A surface that mixes hydrophobic and charged side chains poses an awkward problem: a binder must cover the greasy parts without leaving the polar groups stripped of water and unpaired. Here that surface was a largely helical site on an RNA polymerase sigma factor 70 region 4 type 2 domain-containing protein from Caulobacteraceae, and the binder was a nanobody. Every structure was modelled, and every effect on binding came from a computed score of the interface rather than an experiment.

Target sequence: MHISTENLELGGEEPSSERVLIVREDLSNLLLALEDMPPRRREILLLNRLDGLSYSQLAVRYGVTVSAIEKQMMKAIAHIHTRMGSHSDRTKS

Starting nanobody: QVQLQESGGGLVQAGGSLRLSCTTSGFTFSNYGFSWFRQAPGEEREFVGAISALDGTTYYADSVKGRFTISRDNAKNTFYLQMNSLKTEDTAVYYCAAALLRPGPTKDPGEWDYWGQGTQVTVSS

Modelled complex:
């Protein structure tokens, strides 16, 4: 069940039960890492990645340089990797 | 260590087809959006297409729309670029890129988190 050849063998958009479980666990771990992040850093990440504000727009919004936004984004990504790396052992439980 | 590795590049005759692969490791594949960029000599990196993190929606640059198809295989942590009806102007180094939570495309290379080293595609007339 890991792979149907197109990931959508039954009814098109429905994922297999194994894929749904894997996606839910991955999403839960991501949400936990986001909750543990400093709130301003989390806001910057989400405004860029979900709302689509560019680094330039964020720099204006927060009254900082684009370089400062880039640094916050690098820190946000590193934070998530640290939490997801230490959390990866729980994807099996 | 996050790693992206492109493969499948080479020499192909105009009108031909080629399939590129990007194999990834060191992150949770399902939380990332992926993209292909390309760079011809003396030019800036140019957006080719992307696939969204959660729903698999694909996006393409106008210059490749209808000829190129992006897909992903979550079980293999790999995503692909199928290139059909190749033209000499498609000659470039092709790069794969990944970004956390990136559900839609961005054409700005600076907003992608990780990059592969590139694979050369050469289309001869």
């Amino acid at each position: 069940m890991h792979i149907s050849t197109e990931n959508l063998e039954l009814g098109g958009e429905e994922p297999s039960s194994e894929r749904v479980l894997i996606v839910r666990e991955d999403l839960s771990n991501l949400l936990l890492a986001l909750e543990d992040m400093p709130p301003r850093r989390r806001e910057i990440l989400l405004l860029n990645r979900l709302d689509g504000l560019s680094y330039s727009q964020l720099a204006v919004r927060y009254g900082v340089t684009v370089s400062a936004i880039e640094k916050q984004m690098m820190k946000a990504i590193a934070h998530i990797h640290t939490r997801m790396g230490s959390h990866s052992d729980r994807t099996k439980s | 260590q996050v790693q992206l590795q492109e493969s499948g590049g080479g020499l192909v005759q105009a009108g031909g087809s080629l399939r590129l692969s990007c194999t990834t490791s060191g992150f949770t594949f399902s939380n990332y959006g992926f993209s292909w960029f390309r760079q011809a000599p003396g030019e800036e990196r140019e957006f080719v297409g992307a696939i969204s993190a959660l729903d698999g929606t694909t996006y393409y640059a106008d210059s490749v729309k209808g000829r190129f198809t992006i897909s992903r295989d979550n079980a293999k942590n790999t995503f692909y670029l199928q290139m059909n009806s190749l033209k000499t102007e498609d000659t470039a180094v092709y790069y794969c890129a990944a970004a956390l939570l990136r559900p839609g495309p961005t054409k700005d290379p600076g907003e992608w988190d990780y990059w592969g080293q590139g694979t050369q595609v050469t289309v001869s007339s």

Numbering runs sequentially along each chain, not by an antibody scheme. The starting nanobody, which met the target through its CDR1 and CDR3 loops, was the initial working design. Each variant was compared with the working design, and mutations were carried forward only where stated.

Changing L to R at position 54, in CDR2, lowered computed binding. The leucine had no consistent partner on the target, and the arginine variant could not be placed with confidence, so the contacts did not explain the loss.

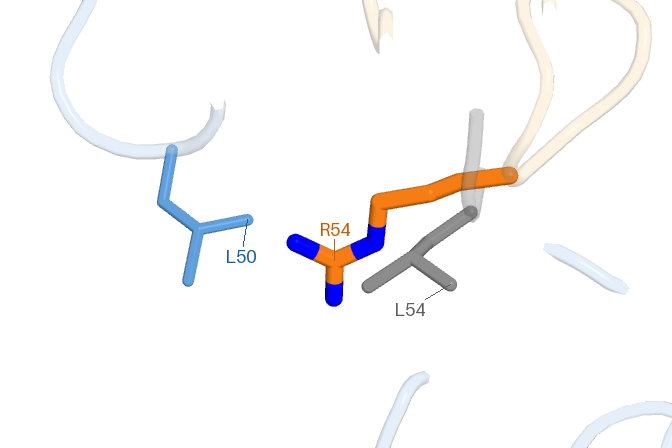
L to R at position 54 near target L50, with the old side chain gray, the new one orange and the target's residues blue. The close-ups each come from a single predicted structure, whose polar contacts are dashed; the discussion ignores those that don't recur across predictions.

In CDR3, R to S at position 102 was expected to hurt. The arginine had hydrogen-bonded to the backbone of target N48, despite lying near the positive charge of target R49. Serine may have been too short to reach that backbone, although its model was too uncertain to tell.

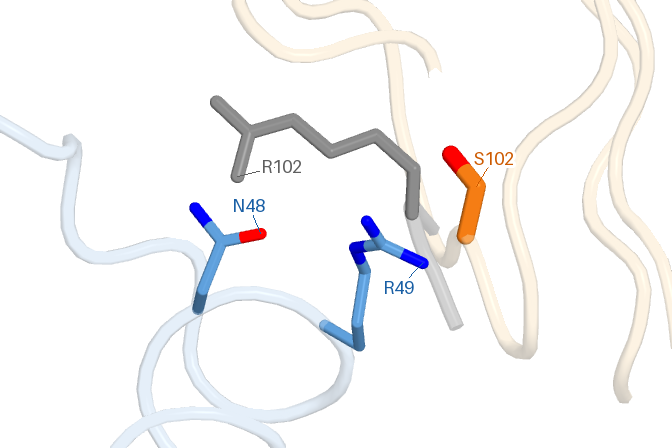
R to S at position 102, with target N48 and R49.

The CDR1 mutation Y to Q at position 32 was inferior by the score. The tyrosine had only grazed target H81, and the variant had no reliable binding geometry. So light a contact explained little; perhaps the ring supported the loop's own shape.

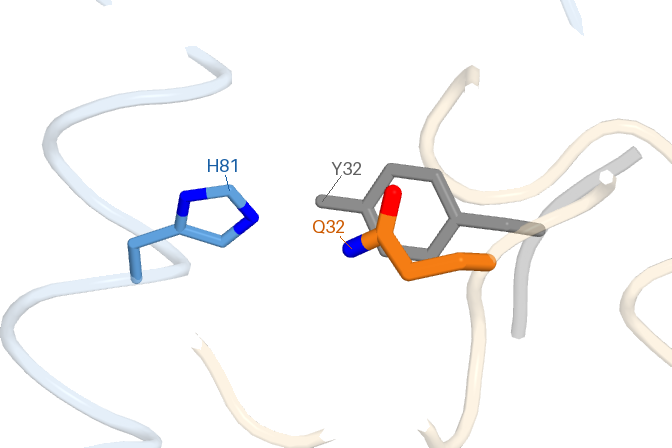
Y to Q at position 32, beside target H81.

With L to W at position 100, in CDR3, computed binding fell sharply. The leucine had nestled against target L30, I77 and I80 while its backbone hydrogen-bonded to target R49. No trustworthy complex emerged with tryptophan. Since both residues are hydrophobic, the likely trouble was fitting a broad, rigid ring into that space.

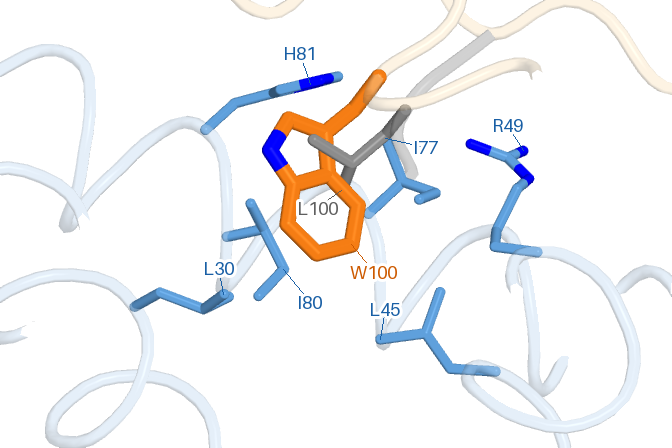
L to W at position 100, among target L30, R49, I77 and I80.

Mutating E to H at position 111, also in CDR3, brought computed binding down. The glutamate had hydrogen-bonded to target N48 and the backbone of target Y55, and had rested against that tyrosine. The variant's placement was uncertain, but an imidazole ring would probably struggle to reproduce a carboxylate's hydrogen-bond geometry.

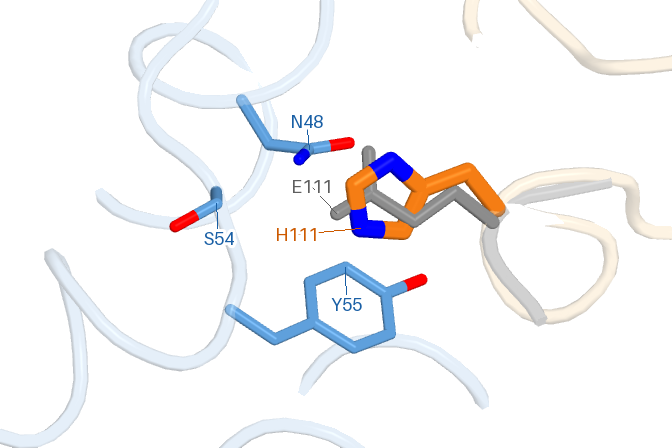
E to H at position 111, laid onto the earlier design's pose, with target N48, S54 and Y55.

At the end of CDR3, Y to N at position 114 was inferior by the score. The tyrosine had lain against target I77. A small polar amide would presumably cover that hydrophobic side chain less well, though the new contacts could not be read reliably.

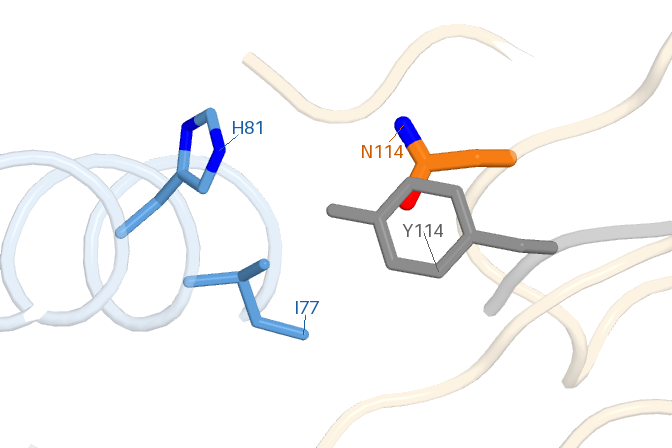
Y to N at position 114, with target I77 and H81.

The mutation L to Q at position 101 was expected to hurt badly. This CDR3 leucine had pressed against target L30 and R49, and with glutamine the model found no convincing arrangement. Arginine has a hydrocarbon stem, so both partners could offer nonpolar surface, a plausible reason to prefer leucine over an amide.

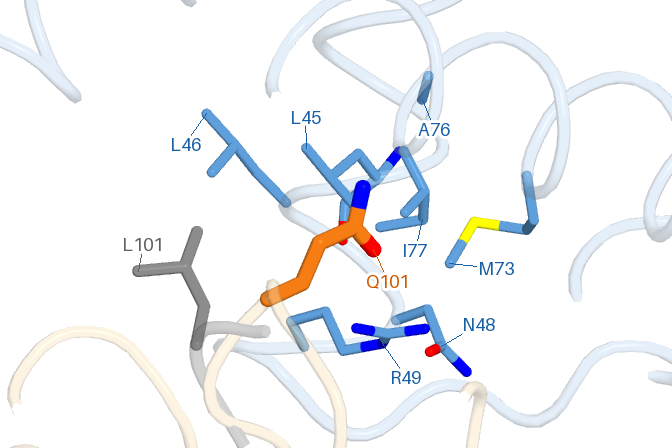
L to Q at position 101, laid onto the earlier design's pose, near target L45, L46, R49 and I77.

Computed binding dropped steeply with E to Y at position 111. Glutamate's hydrogen bonds to target N48 and the Y55 backbone gave way to a poorly defined complex. A bulky phenol probably could not fit where the carboxylate had sat, and it fared worse than the smaller histidine.

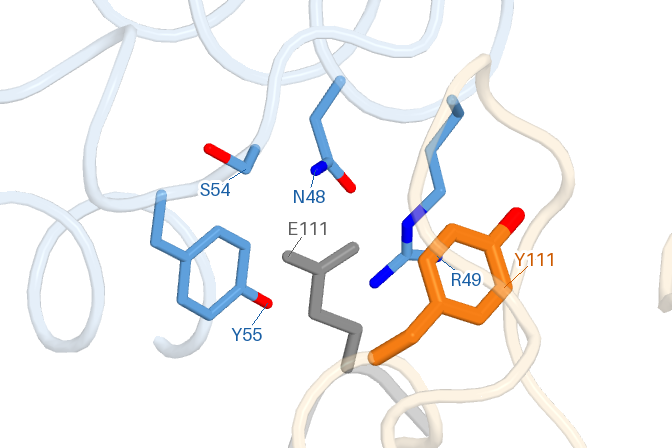
E to Y at position 111, overlaid on the earlier design's pose, with target N48, R49 and Y55.

The variant with L to Q at position 100 was far inferior by the score. It gave no dependable structure, but glutamine would have brought a polar group to the patch of target L30, I77 and I80 that leucine had covered. Together with tryptophan, this suggested a need for both hydrophobicity and moderate size.

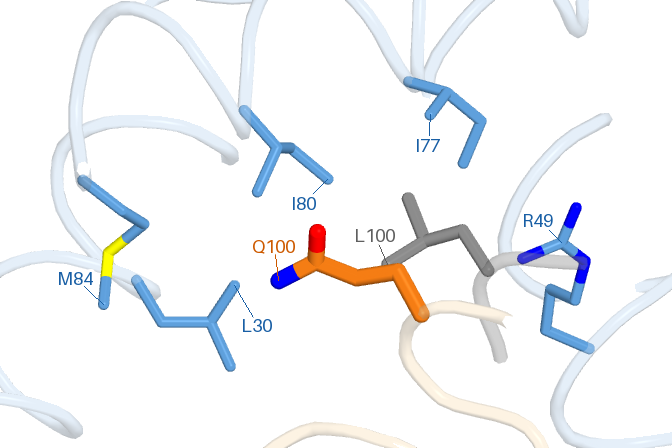
L to Q at position 100, with target L30, R49, I77 and I80.

Next door in CDR3, A to D at position 99 sent computed binding down a long way. The alanine had just brushed target R49. An acid near an arginine might look attractive, yet no credible pose resulted. Aspartate may have crowded the loop or buried its charge without reaching a partner.

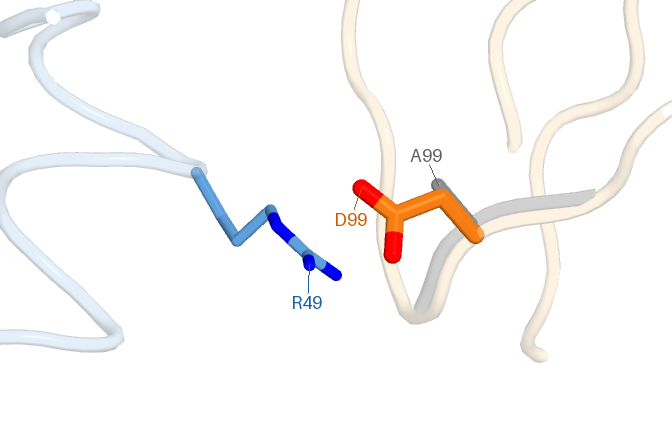
A to D at position 99, laid onto the earlier design's pose, beside target R49.

Changing R to Q at position 102 was expected to hurt substantially. Arginine's hydrogen bond to the target N48 backbone had no clear replacement, as the variant could not be positioned reliably. Like serine, glutamine removed a positive charge near target R49, so any relief of repulsion apparently failed to compensate in this design.

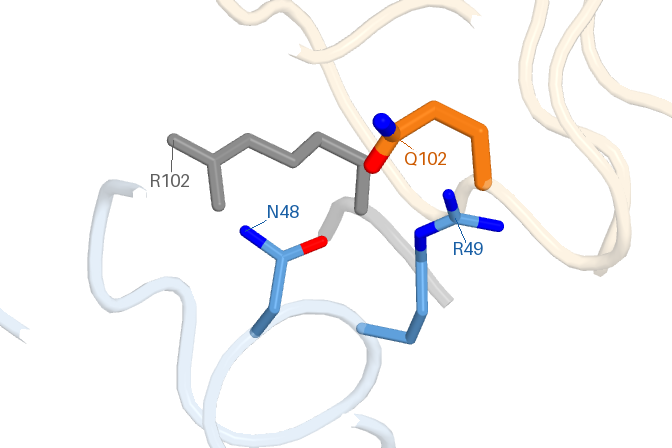
R to Q at position 102, with target N48 and R49.

With G to R at position 110, in CDR3, computed binding went up. Glycine had hardly reached target Y55, whereas arginine lay against it and formed a salt bridge with target E70. A long stem with a charged tip plausibly suited this pairing of ring and acid. The nanobody shifted, giving up the bond from its R102 to the target N48 backbone and the contact of its P103 with target L50. This variant became the working design.

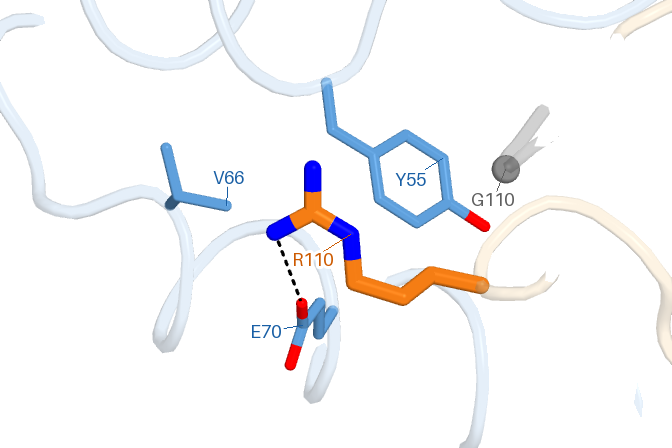
G to R at position 110, with target Y55, V66 and E70.

In CDR1, N to L at position 31 was far superior by the score. The asparagine had skimmed target R24, D26, L27, L30 and M84 without engaging them firmly. Leucine settled against D26, L30 and M84, probably burying nonpolar surface that the amide had served poorly. The pose adjusted, and binder L100 lost its contact with target L30. The working design now carried L31 as well as R110.

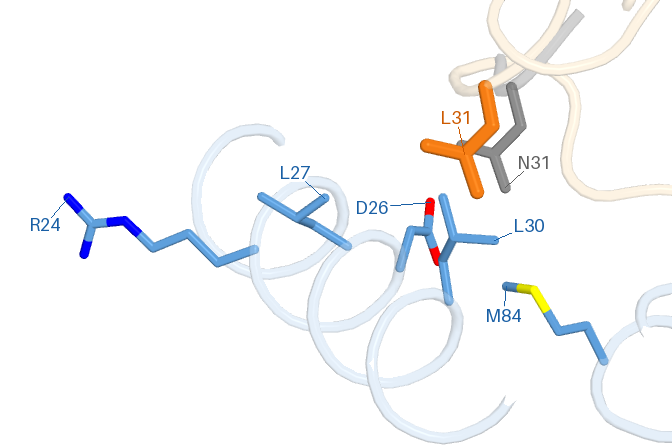
N to L at position 31, among target R24, D26, L27, L30 and M84.

The CDR3 mutation D to Y at position 113 drove computed binding down heavily. Aspartate had formed a salt bridge with target R49 and touched target I77. Tyrosine kept I77, reached target M73 and hydrogen-bonded to target Y55, but sacrificed the charge pair. As the nanobody moved, its T28 gained target M84, its L100 traded target I80 for L45, and its R102 lost a hydrogen bond to target N48 and drew away from R49. The added contacts apparently could not repay the lost salt bridge and the rearrangement.

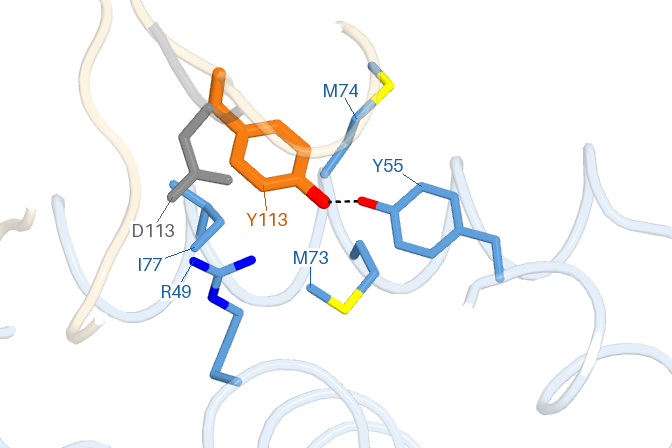
D to Y at position 113, with target R49, Y55, M73 and I77.

Mutating R to I at position 110 was expected to hurt. In a shifted pose, isoleucine still leaned on target Y55 and E70, as arginine had, but it could not form the salt bridge with E70. That pointed to charge, beyond simply filling space, as part of arginine's value.

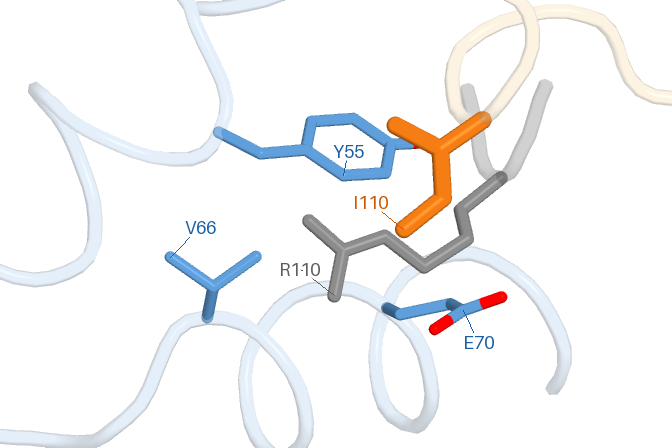
R to I at position 110, beside target Y55, V66 and E70.

By the score, E to Q at position 111 was greatly inferior. Glutamine retained the hydrogen bond to target N48 and the contact with target Y55, but the pose moved and the bond to the Y55 backbone disappeared. The two side chains are nearly the same shape, so the loss probably reflected the charged carboxylate's greater ability to accept hydrogen bonds.

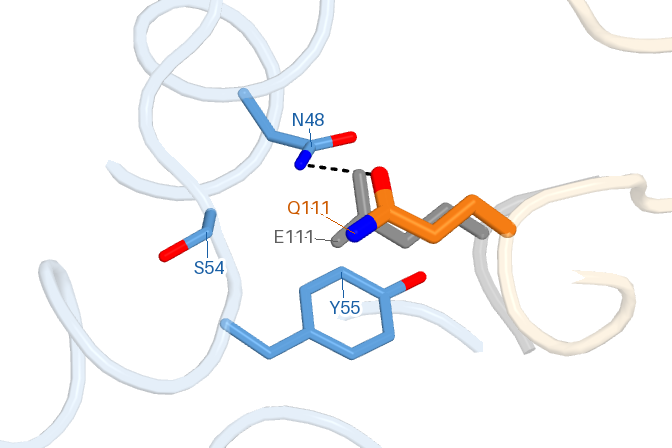
E to Q at position 111, with target N48, S54 and Y55.

Computed binding rose with P to M at position 103, in CDR3. Proline had rested on target R49; methionine made a backbone-to-backbone hydrogen bond with R49 and laid its side chain on target L50. Replacing proline frees a backbone NH and loosens the loop, which may have allowed this fit. In the adjusted pose, binder R102 regained the target N48 backbone and pressed against R49, while binder L101 lost touch with L50. M103 joined the working design.

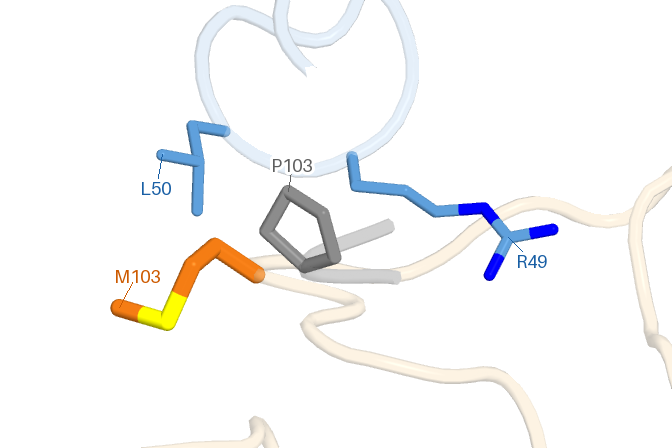
P to M at position 103, with target R49 and L50.

On this background, R to Q at position 102 left computed binding essentially unchanged. Arginine had hydrogen-bonded to the side chain and backbone of target N48 while lying against target R49. Glutamine, with a shift in pose, kept only the R49 contact, so lost bonds and relieved repulsion may have cancelled. The same mutation had been very costly in the starting design, perhaps because that interface had less support elsewhere. The working design kept arginine.

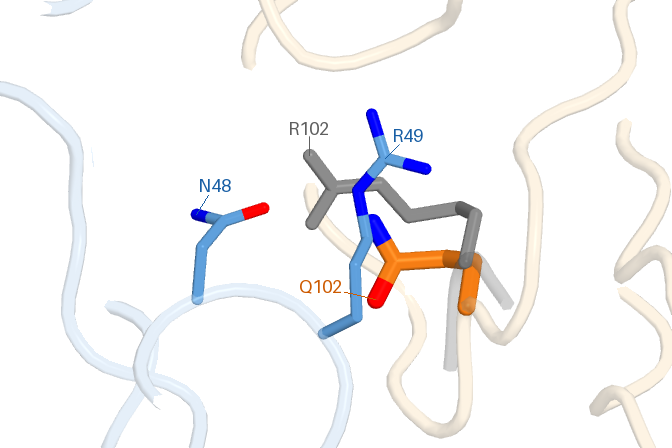
R to Q at position 102, beside target N48 and R49.

The mutation E to D at position 111 was inferior by the score. The pose changed, and aspartate only glanced off target R49 and Y55, making none of glutamate's hydrogen bonds to target N48 or the Y55 backbone. The charge was the same but the chain was one methylene shorter, suggesting that reach mattered too.

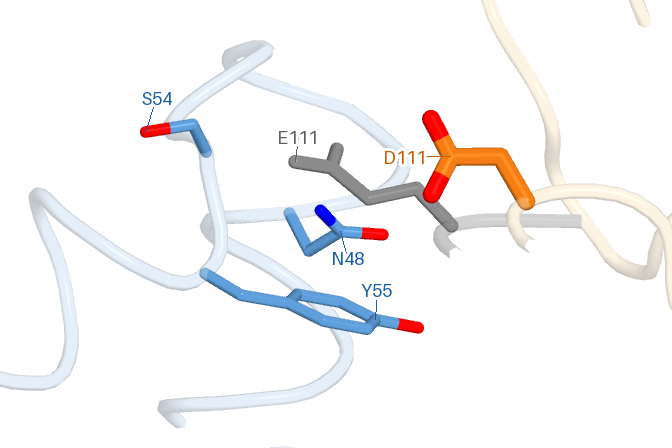
E to D at position 111, with target N48, S54 and Y55.

The best design overall combined N to L at position 31, G to R at position 110 and P to M at position 103. It was far superior to the start by the score, and its interface was predicted with confidence.

Final nanobody: QVQLQESGGGLVQAGGSLRLSCTTSGFTFSLYGFSWFRQAPGEEREFVGAISALDGTTYYADSVKGRFTISRDNAKNTFYLQMNSLKTEDTAVYYCAAALLRMGPTKDPREWDYWGQGTQVTVSS

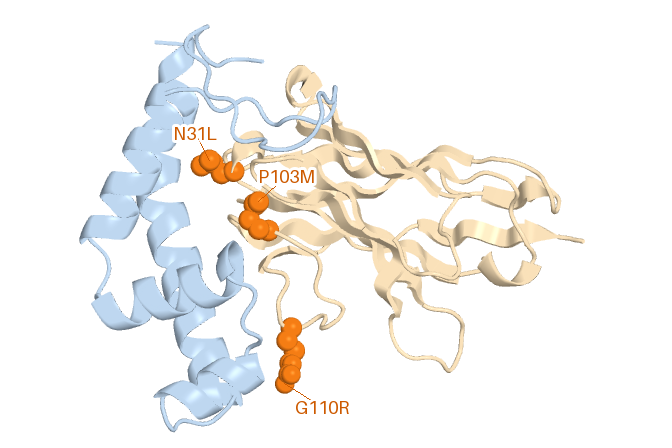
The whole final complex, with the target pale blue, the binder pale orange and the side chains that differ from the start as orange spheres.

Against this target, the predictions favored aliphatic side chains on the hydrophobic surface and closely matched polar groups beside them, mostly from CDR3. In the final model, binder L100 covered target I77 and I80, L101 met target L30 and R49, and M103 covered target L50, while the aromatic Y114 rested on target I77. From CDR1, L31 now lay against target I22 and L30. The backbones of binder L100 and M103 hydrogen-bonded to target R49.

Among the binder's polar positions, the predictions favored aspartate at 113 to pair with target R49, arginine at 110 to pair with target E70, and specifically glutamate at 111 to reach target N48 and the Y55 backbone. Arginine was the safer choice at 102, though the final design tolerated glutamine. The changes to avoid were polar replacements at 100, 101 or 114, a large ring at 100, an acid at 99, and trading a salt bridge for packing alone. The predictions also favored keeping binder Y32 and L54, since having little contact with the target did not make a position free to change.